Designing a minibinder against a Myxococcia SCP2 domain protein

A tryptophan on one of the target's helices is the landmark of this site, with leucines and valines nearby and lysines and an arginine around the rim. The target is an SCP2 domain-containing protein from Myxococcia, and the binder is a 92-residue helical minibinder. All structures and binding effects here came from computation rather than experiment.

Target: MDVASLPAVITPALFFEKMLIEWAEEIFTPPPLIEEVKFAIQIDLVGDEGGMWSLHFDLGDVECQTSPAMRPLLAFKGHSDAWMTTSGQWLKEFAQKIEDAGGPEDFIEQLIEKERQQGHPEIRLTDDILQALLQHPTMFAFTLKDYEGQDMHLLMGLWCTDFSKSPDITVTLDGETLRALRDQTLHPLSAWKQKKILVEGNLNLGLKLAKILRP

Starting binder: MKSFDDLSDEEREELLELFFVMALYYLLIGGDFNEDHLSEWADYLDEYFSDDDEDAEKARNLRSYLYYFYRFMNGDDDDFDDFFDDDDDDDD

Predicted complex (target, then binder):
Amino acid sequence: MDVASLPAVITPALFFEKMLIEWAEEIFTPPPLIEEVKFAIQIDLVGDEGGMWSLHFDLGDVECQTSPAMRPLLAFKGHSDAWMTTSGQWLKEFAQKIEDAGGPEDFIEQLIEKERQQGHPEIRLTDDILQALLQHPTMFAFTLKDYEGQDMHLLMGLWCTDFSKSPDITVTLDGETLRALRDQTLHPLSAWKQKKILVEGNLNLGLKLAKILRP
Amino acid sequence: MKSFDDLSDEEREELLELFFVMALYYLLIGGDFNEDHLSEWADYLDEYFSDDDEDAEKARNLRSYLYYFYRFMNGDDDDFDDFFDDDDDDDD
Repeated sequence: MDVASLPAVITPALFFEKMLIEWAEEIFTPPPLIEEVKFAIQIDLVGDEGGMWSLHFDLGDVECQTSPAMRPLLAFKGHSDAWMTTSGQWLKEFAQKIEDAGGPEDFIEQLIEKERQQGHPEIRLTDDILQALLQHPTMFAFTLKDYEGQDMHLLMGLWCTDFSKSPDITVTLDGETLRALRDQTLHPLSAWKQKKILVEGNLNLGLKLAKILRP
Repeated sequence: MKSFDDLSDEEREELLELFFVMALYYLLIGGDFNEDHLSEWADYLDEYFSDDDEDAEKARNLRSYLYYFYRFMNGDDDDFDDFFDDDDDDDD
């Protein structure tokens, strides 16, 4: 995958309806990374480049529909302006990781080898994990302040599509803090102590979810 | 070590905040919480809370719970529920 060949502007429609499907075919041409399960992810973006998409994962295949999913594992609601500001750079960073690994096949081989060395998968969803998550439907709210001069809000439902209720867990940080945490130039303890990342809500629920995702 | 039940409501909420931030961080970077990170955090707590008796006790308690979080992330999943309900601190 050649980072220099990526479009300068990646709209949600271009990504979900075309690029993601093509990338999944390149990555999933080898056997699936993890135990094969069926699930859906729903994306609901308002604004000029907005729309409704659902991604249906089935035995290593992915299909995009421009309609809601019946029971999505994950449901996102946000604004297309936030997508336009963030996703081009973040997708280029992901494509760079694949290129640095030597291409999609080598990238997958490195993930599989890391899984063998750790004795557990790096990325794995099983029916048991999906069922455990189903017991804890959760609405997250993420607020990213002052990123490229604007505030961004994202709702993420885990087994939940009711975006009208108060979120169970809220996470707030600014763009500088997010970048510094991603780049590992800011210690998470410093971020927490200095109140650069604020977390609120049902944090016991959050920790239970984190435990389920890290078996 | 100090029992979770001996903490005030405010102290327990602060600990939950810290643990959740730690969990988010490792999800963000795609890594494991390993022994190098535990040592770095322990050193940071010693430095940050060294100047005040009340802060020093708070740092010692947080250091103890950070060690339990490390064991949780690298140990048996069954221990988590017992961790918050279990009073198994040794005598002074």

Residues numbered above 100 belong to the target, and the rest to the binder. At the start, binder helix 1 lay across that tryptophan, W192, and the hydrophobic surface around it. Helix 2 ran past the target's H187 to K193, while helices 3 and 4 reached L207, K211 and R214. Each design was built on and compared with the best one so far, called the reference.

Design 1. Here's what M22A did to this binder: it raised the predicted affinity. Neither methionine nor alanine at this helix 1 position made steady contact with the target. Elsewhere, E17 gained packing against W192, and the backbone of F84 formed a hydrogen bond to N204. The effect was presumably indirect, perhaps because the small, helix-favoring alanine let the binder settle differently. M22A was carried forward.

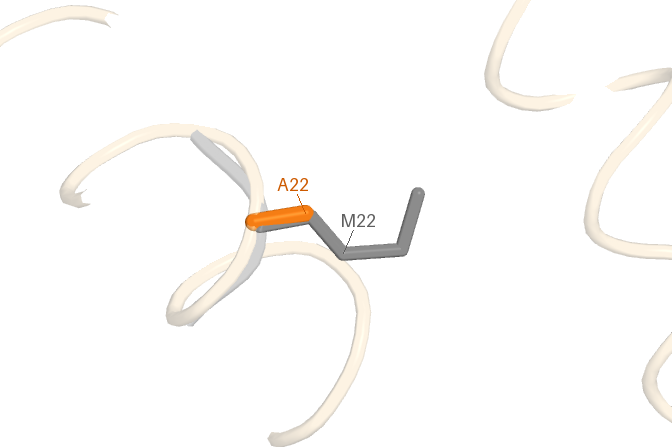
M22A has no target residue near enough to draw; close-ups show the old side chain in gray, the new one in orange and target residues in blue. The close-ups each come from a single predicted structure, whose polar contacts are dashed; the text counts only contacts that most of the models share.

Design 2. L16N+F20G: a far worse binder, by prediction. In helix 1, L16 had rested against the target's L203 and N204, and F20 against I169, V199, L203 and G206. The variant could not be placed on the target with confidence. Stripping hydrophobic bulk from this patch is a plausible cause, and glycine also weakens helices, but the two mutations cannot be separated.

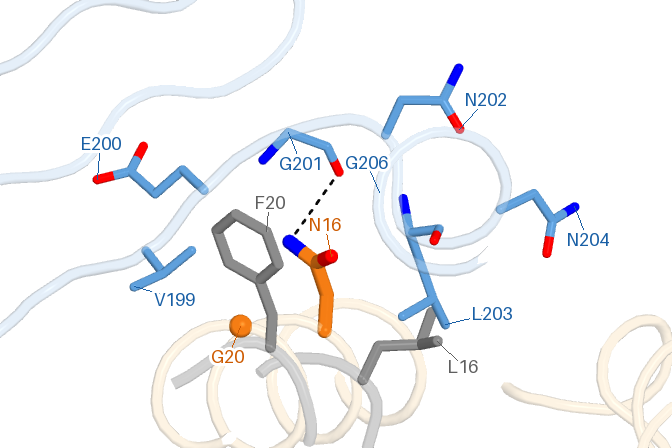
L16N+F20G beside target residues including V199, L203, N204 and G206.

Design 3. The binder bearing E14G+F19M was predicted to engage the target about as tightly as the reference. Glycine gave up E14's contact with W192, while methionine kept F19's contact with L207. L18 and V21 lost some packing, but F49 and D55 reached W192, and D53 formed a salt bridge with K193. These changes may have offset one another. Neither mutation was kept.

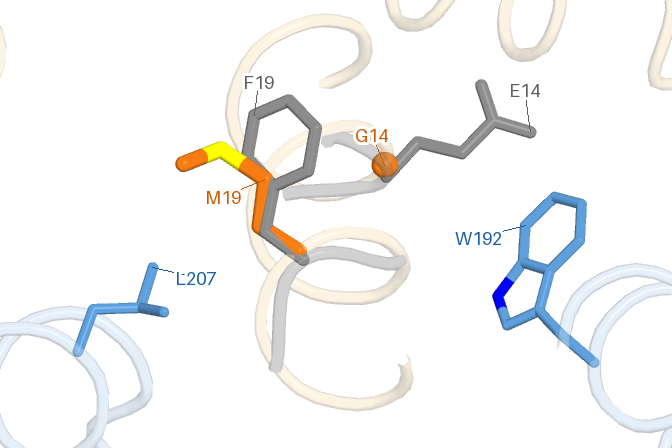
E14G+F19M with the target's W192 and L207.

Design 4. In silico, the F19Q+I29K variant's affinity fell far below that of the reference. F19 had lain against L207, and I29, at the end of helix 1, against Q184. No reliable bound arrangement emerged. Glutamine is a poor partner for leucine, and lysine brought a positive charge near the target's R182, so either could have been responsible.

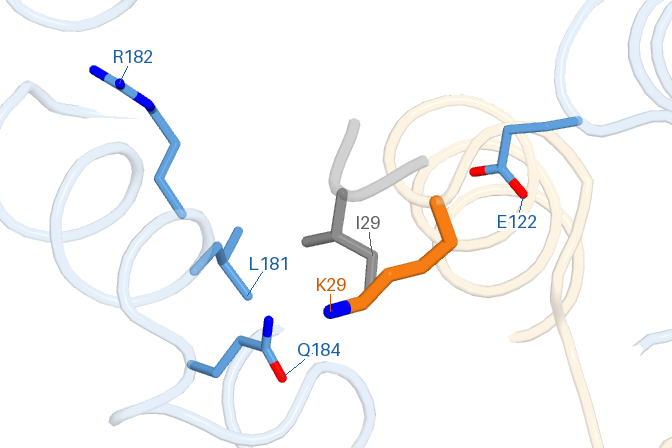
I29K laid onto the earlier design's pose, near the target's E122, L181, R182 and Q184.

Design 5. E14I was likely a large setback. Isoleucine touched W192 just as glutamate had, but the binder shifted. E17 and V21 came off V199, and L24 came off V171, although E40 gained packing on H187 and F84 on K211. Since glycine had been tolerated here alongside F19M, the trouble was probably that the branched side chain unseated helix 1.

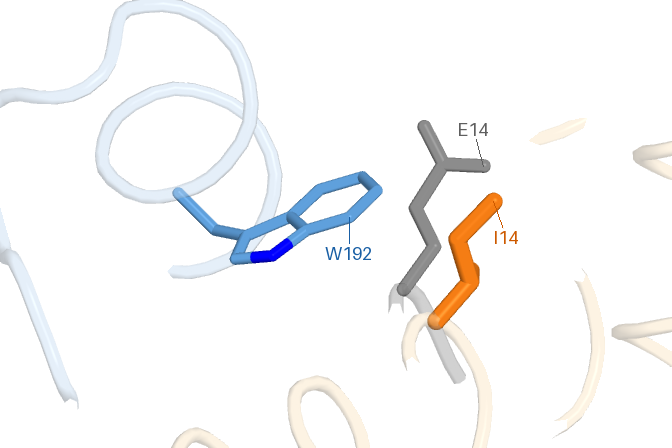
E14I beside the target's W192.

Design 6. Here's what Y44F did: it lowered the computed affinity. The helix 2 ring still sat against H187 and L189, but without its hydroxyl it lost the hydrogen bond to the target's S190. L18 also slipped off L189. Leaving S190 without that polar partner may have contributed, as may the looser packing.

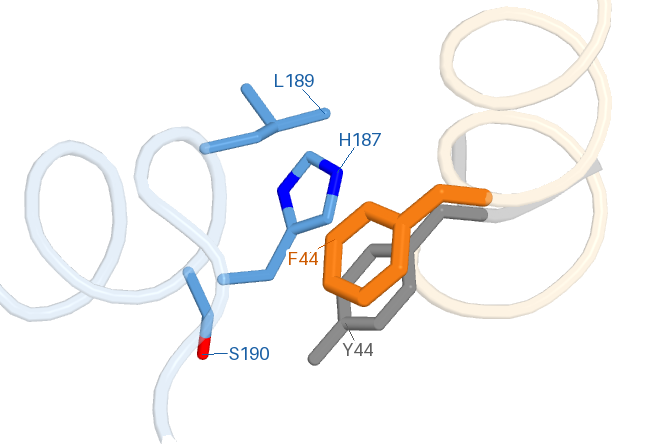
Y44F with the target's H187, L189 and S190.

Design 7. I29V+E40I: a much weaker binder in the model. The shorter valine only grazed Q184. In helix 2, E40 had hydrogen bonded to H187, which an isoleucine side chain cannot do, and I40 hardly reached that residue. The bond from F84's backbone to N204 also disappeared. Both mutations thinned their contacts, so neither can take the blame alone.

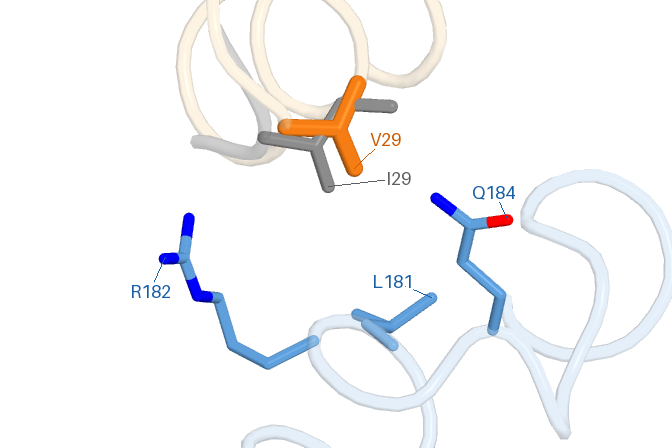
I29V near the target's L181, R182 and Q184.

Design 8. The binder bearing M73R was expected to hold the target far less tightly than the reference. In helix 3, M73 had packed against A210, whereas arginine merely brushed R214. The binder moved, gaining contacts from L16 to L207 and L62 to W192, but losing those from E17 to L203, V21 to V199 and F72 to L207. A positive charge probably sat badly beside the target's own arginine.

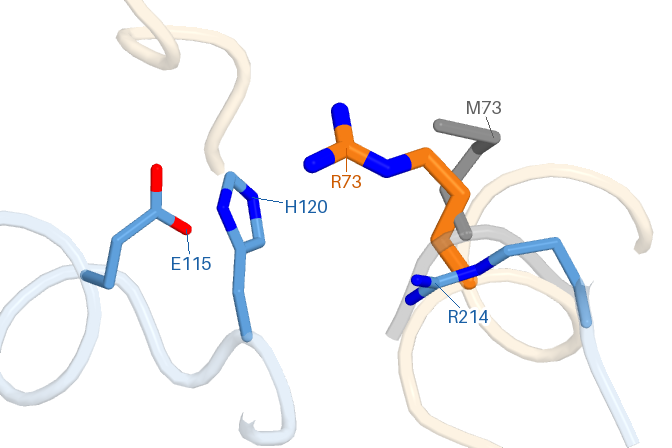
M73R near the target's E115, H120 and R214, with the old binder laid onto the new pose.

Design 9. In silico, the D32N+D55E variant's affinity improved over the reference. In the loop after helix 1, asparagine gave up D32's salt bridge and only skimmed R214. In helix 3, D55 had made no steady contact, but the longer glutamate formed a salt bridge with K193. That exchange may have been favorable, though neither mutation was tested alone. Both were carried forward.

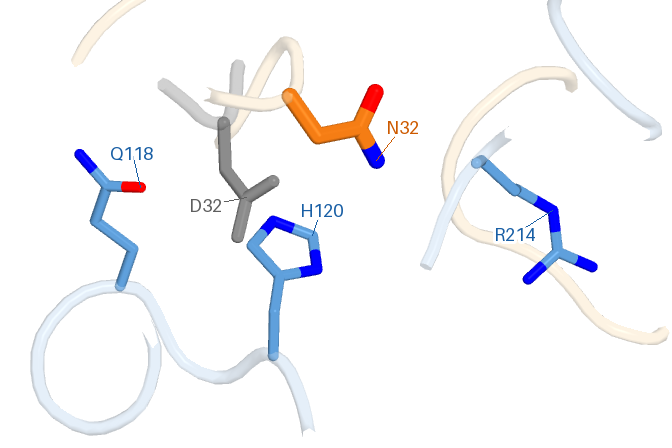
D32N near the target's Q118, H120 and R214.

Design 10. L18F+F49V was likely a major setback. F18 kept leucine's contacts with L189 and W192, while valine in the loop after helix 2 lost F49's packing on K193. Further away, L28 left L181, I29 left Q184, and W41 lost its hydrogen bond to H187. The larger ring may have wedged helix 1 outward, or the smaller valine may have removed needed support.

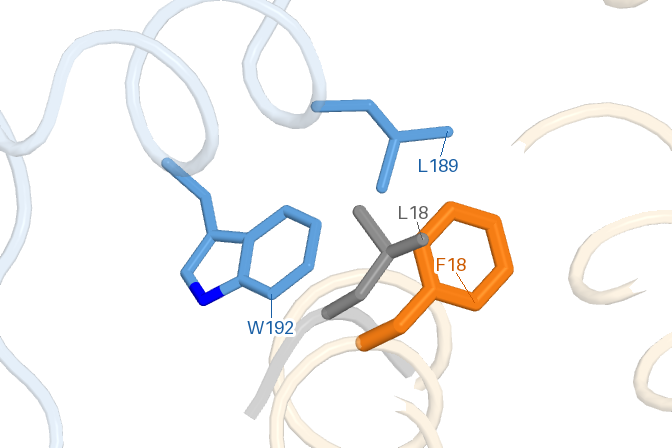
L18F against the target's L189 and W192.

Design 11. Here's what F19L+Y44W did: it sharply lowered the predicted affinity. Leucine still met L207. Tryptophan stayed on H187 but traded tyrosine's packing on L189 for S190, and the contacts from I29 to Q184 and F84 to L207 vanished. The bulky indole may have fitted poorly, though F19L could equally have been the cause.

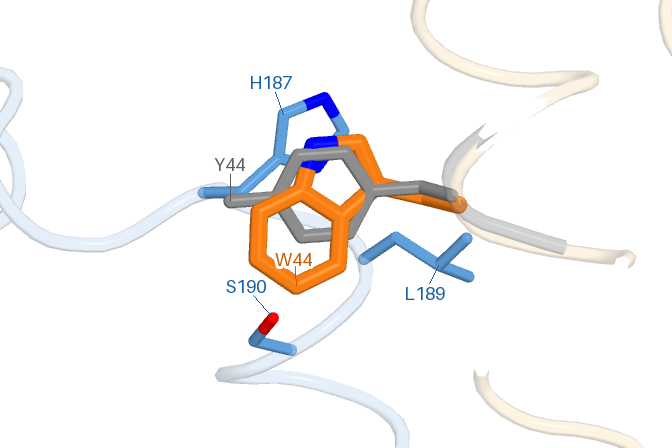
Y44W with the target's H187, L189 and S190.

Design 12. G30H+E40Y: a far poorer binder, as computed. G30, in the loop after helix 1, had only skirted K114 and Q118, and E40 had been in light contact with H187. The variant had no convincing placement on the target. Those faint contacts explain little, but the rings may have lacked room, or the loop may have needed glycine's flexibility.

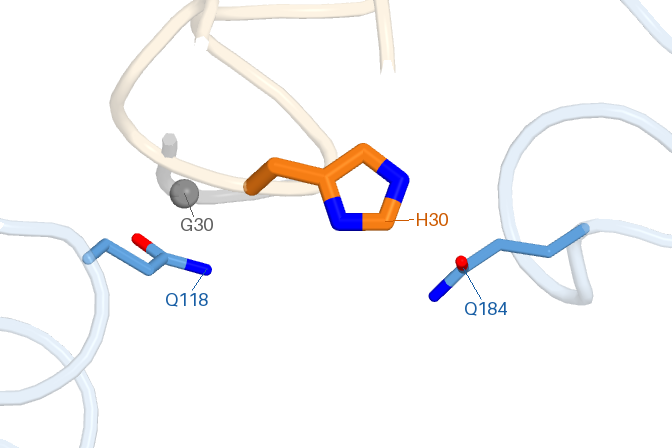
G30H laid onto the earlier design's pose, near the target's Q118 and Q184.

Design 13. The binder bearing E13R+F72Y was modelled as binding about as tightly as the reference. E13 had scarcely touched G201 and L203, whereas arginine hydrogen bonded to G201's backbone. In helix 3, tyrosine preserved F72's packing on L207 and K211 and its backbone bond to K211, and added a hydrogen bond to K208's backbone. L27 also reached A210. The new bonds may only have replaced bonds to water, and neither mutation was kept.

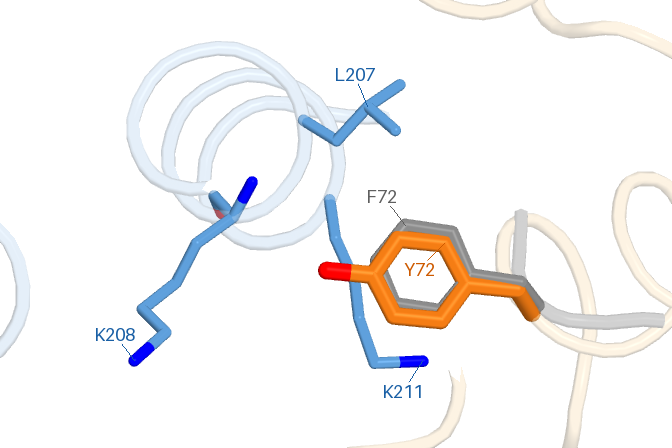
F72Y, as paired with E13R, beside the target's L207, K208 and K211.

Design 14. In silico, the affinity of F72Y alone was on par with the reference. The ring made the same contacts with L207 and K211, this time without bonding to K208. L27 gained A210, while Y48 lost its hydrogen bond to Q194. The hydroxyl seemed dispensable, and F72 stayed.

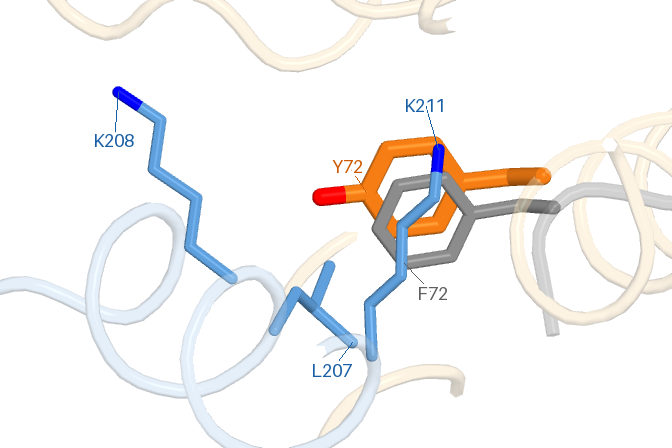
F72Y alone, with the target's L207, K208 and K211.

Design 15. F19L+E40I was likely a substantial setback. Locally little changed, with leucine still on L207 and position 40 still at the fringe of H187. L27 gained A210, but Y25 lost L181, F72 lost L207, and the bridge from E55 to K193 broke. Each mutation had already appeared in a much weaker pair, so both were suspect, although their own contacts did not explain the drop.

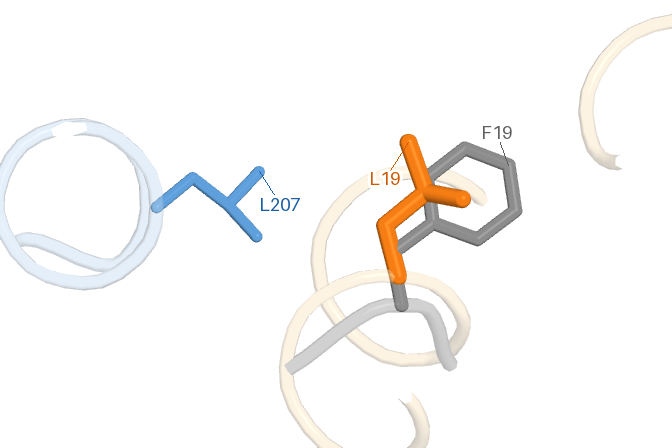
F19L beside the target's L207.

Design 16. Here's what Y44V+Y48E did: it increased the modelled affinity. Valine kept the packing on H187 and L189 with much less bulk. One helical turn along, glutamate retained Y48's contacts with S190 and K193 and its hydrogen bond to Q194, while adding packing on L189 and a hydrogen bond to S190. E40 also settled against H187. The gain came despite L28 leaving L181, I29 leaving Q184 and E55 losing its salt bridge. Plausibly, valine covered the greasy spot while glutamate served the polar rim, but only the pair was tested. Both were carried forward.

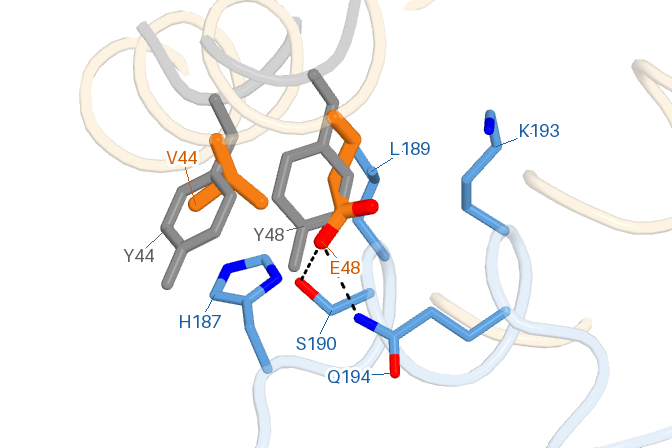
Y44V+Y48E with the target's H187, L189, S190, K193 and Q194.

Design 17. L18V+F72Y: no real change in predicted binding. Valine still packed on W192, and tyrosine kept F72's contacts while hydrogen bonding to the backbone of L207 and K208. L28 reached R182, I29 regained Q184, and E55 bridged to K193 again. However, N32 left R214, and E48 lost packing on L189 and K193. Gains and losses apparently balanced, and neither mutation was kept.

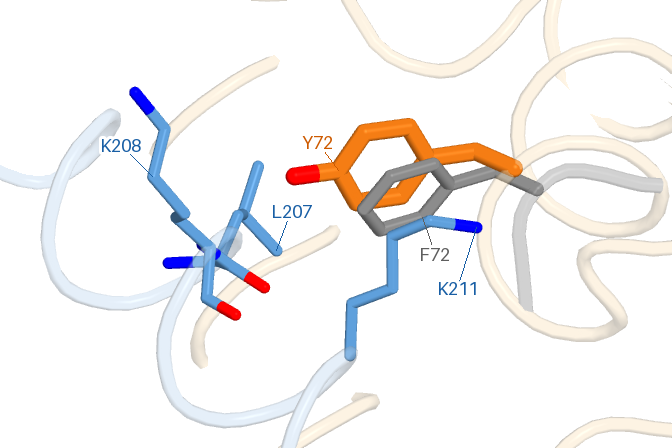
F72Y, as paired with L18V, next to the target's L207, K208 and K211.

The best overall was design 16, carrying M22A+D32N+Y44V+Y48E+D55E. It was predicted to bind far better than the starting binder, with a confidently modelled interface.

Final binder: MKSFDDLSDEEREELLELFFVAALYYLLIGGNFNEDHLSEWADVLDEEFSDDDEEAEKARNLRSYLYYFYRFMNGDDDDFDDFFDDDDDDDD

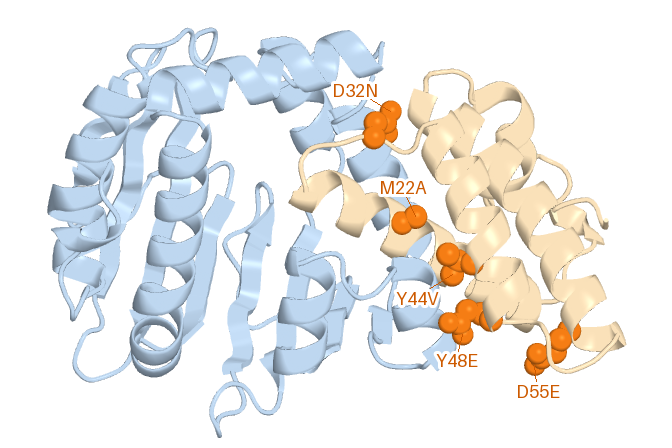
The final complex, with the target in pale blue, the binder in pale orange and side chains that differ from the start as orange spheres.

For this target, the predictions favored a hydrophobic face on binder helix 1, with L16 and F20 on the patch around L203, L18 and V21 against W192, and F19 on L207. Within pairs, methionine was tolerated at 19 and valine at 18. F72 and M73 covered the stretch from L207 to R214, with tyrosine doing equally well at 72. Outside the interface, alanine was preferred to methionine at 22.

On helix 2, the predictions favored W41 and a compact V44 against H187 and L189, together with E48 bonding to S190 and Q194. E55 near K193 came in together with N32, although its salt bridge came and went.

The clearest things to avoid were isoleucine at 14, arginine at 73 and, less severely, phenylalanine in place of Y44. Evidence from pairs also argued against stripping down L16 and F20, putting leucine or glutamine at 19, replacing I29 or E40, or adding bulk at 18, 30 or 44. Extra hydrogen bonds alone did not guarantee better predicted binding, and large drops often coincided with lost packing well away from the mutation.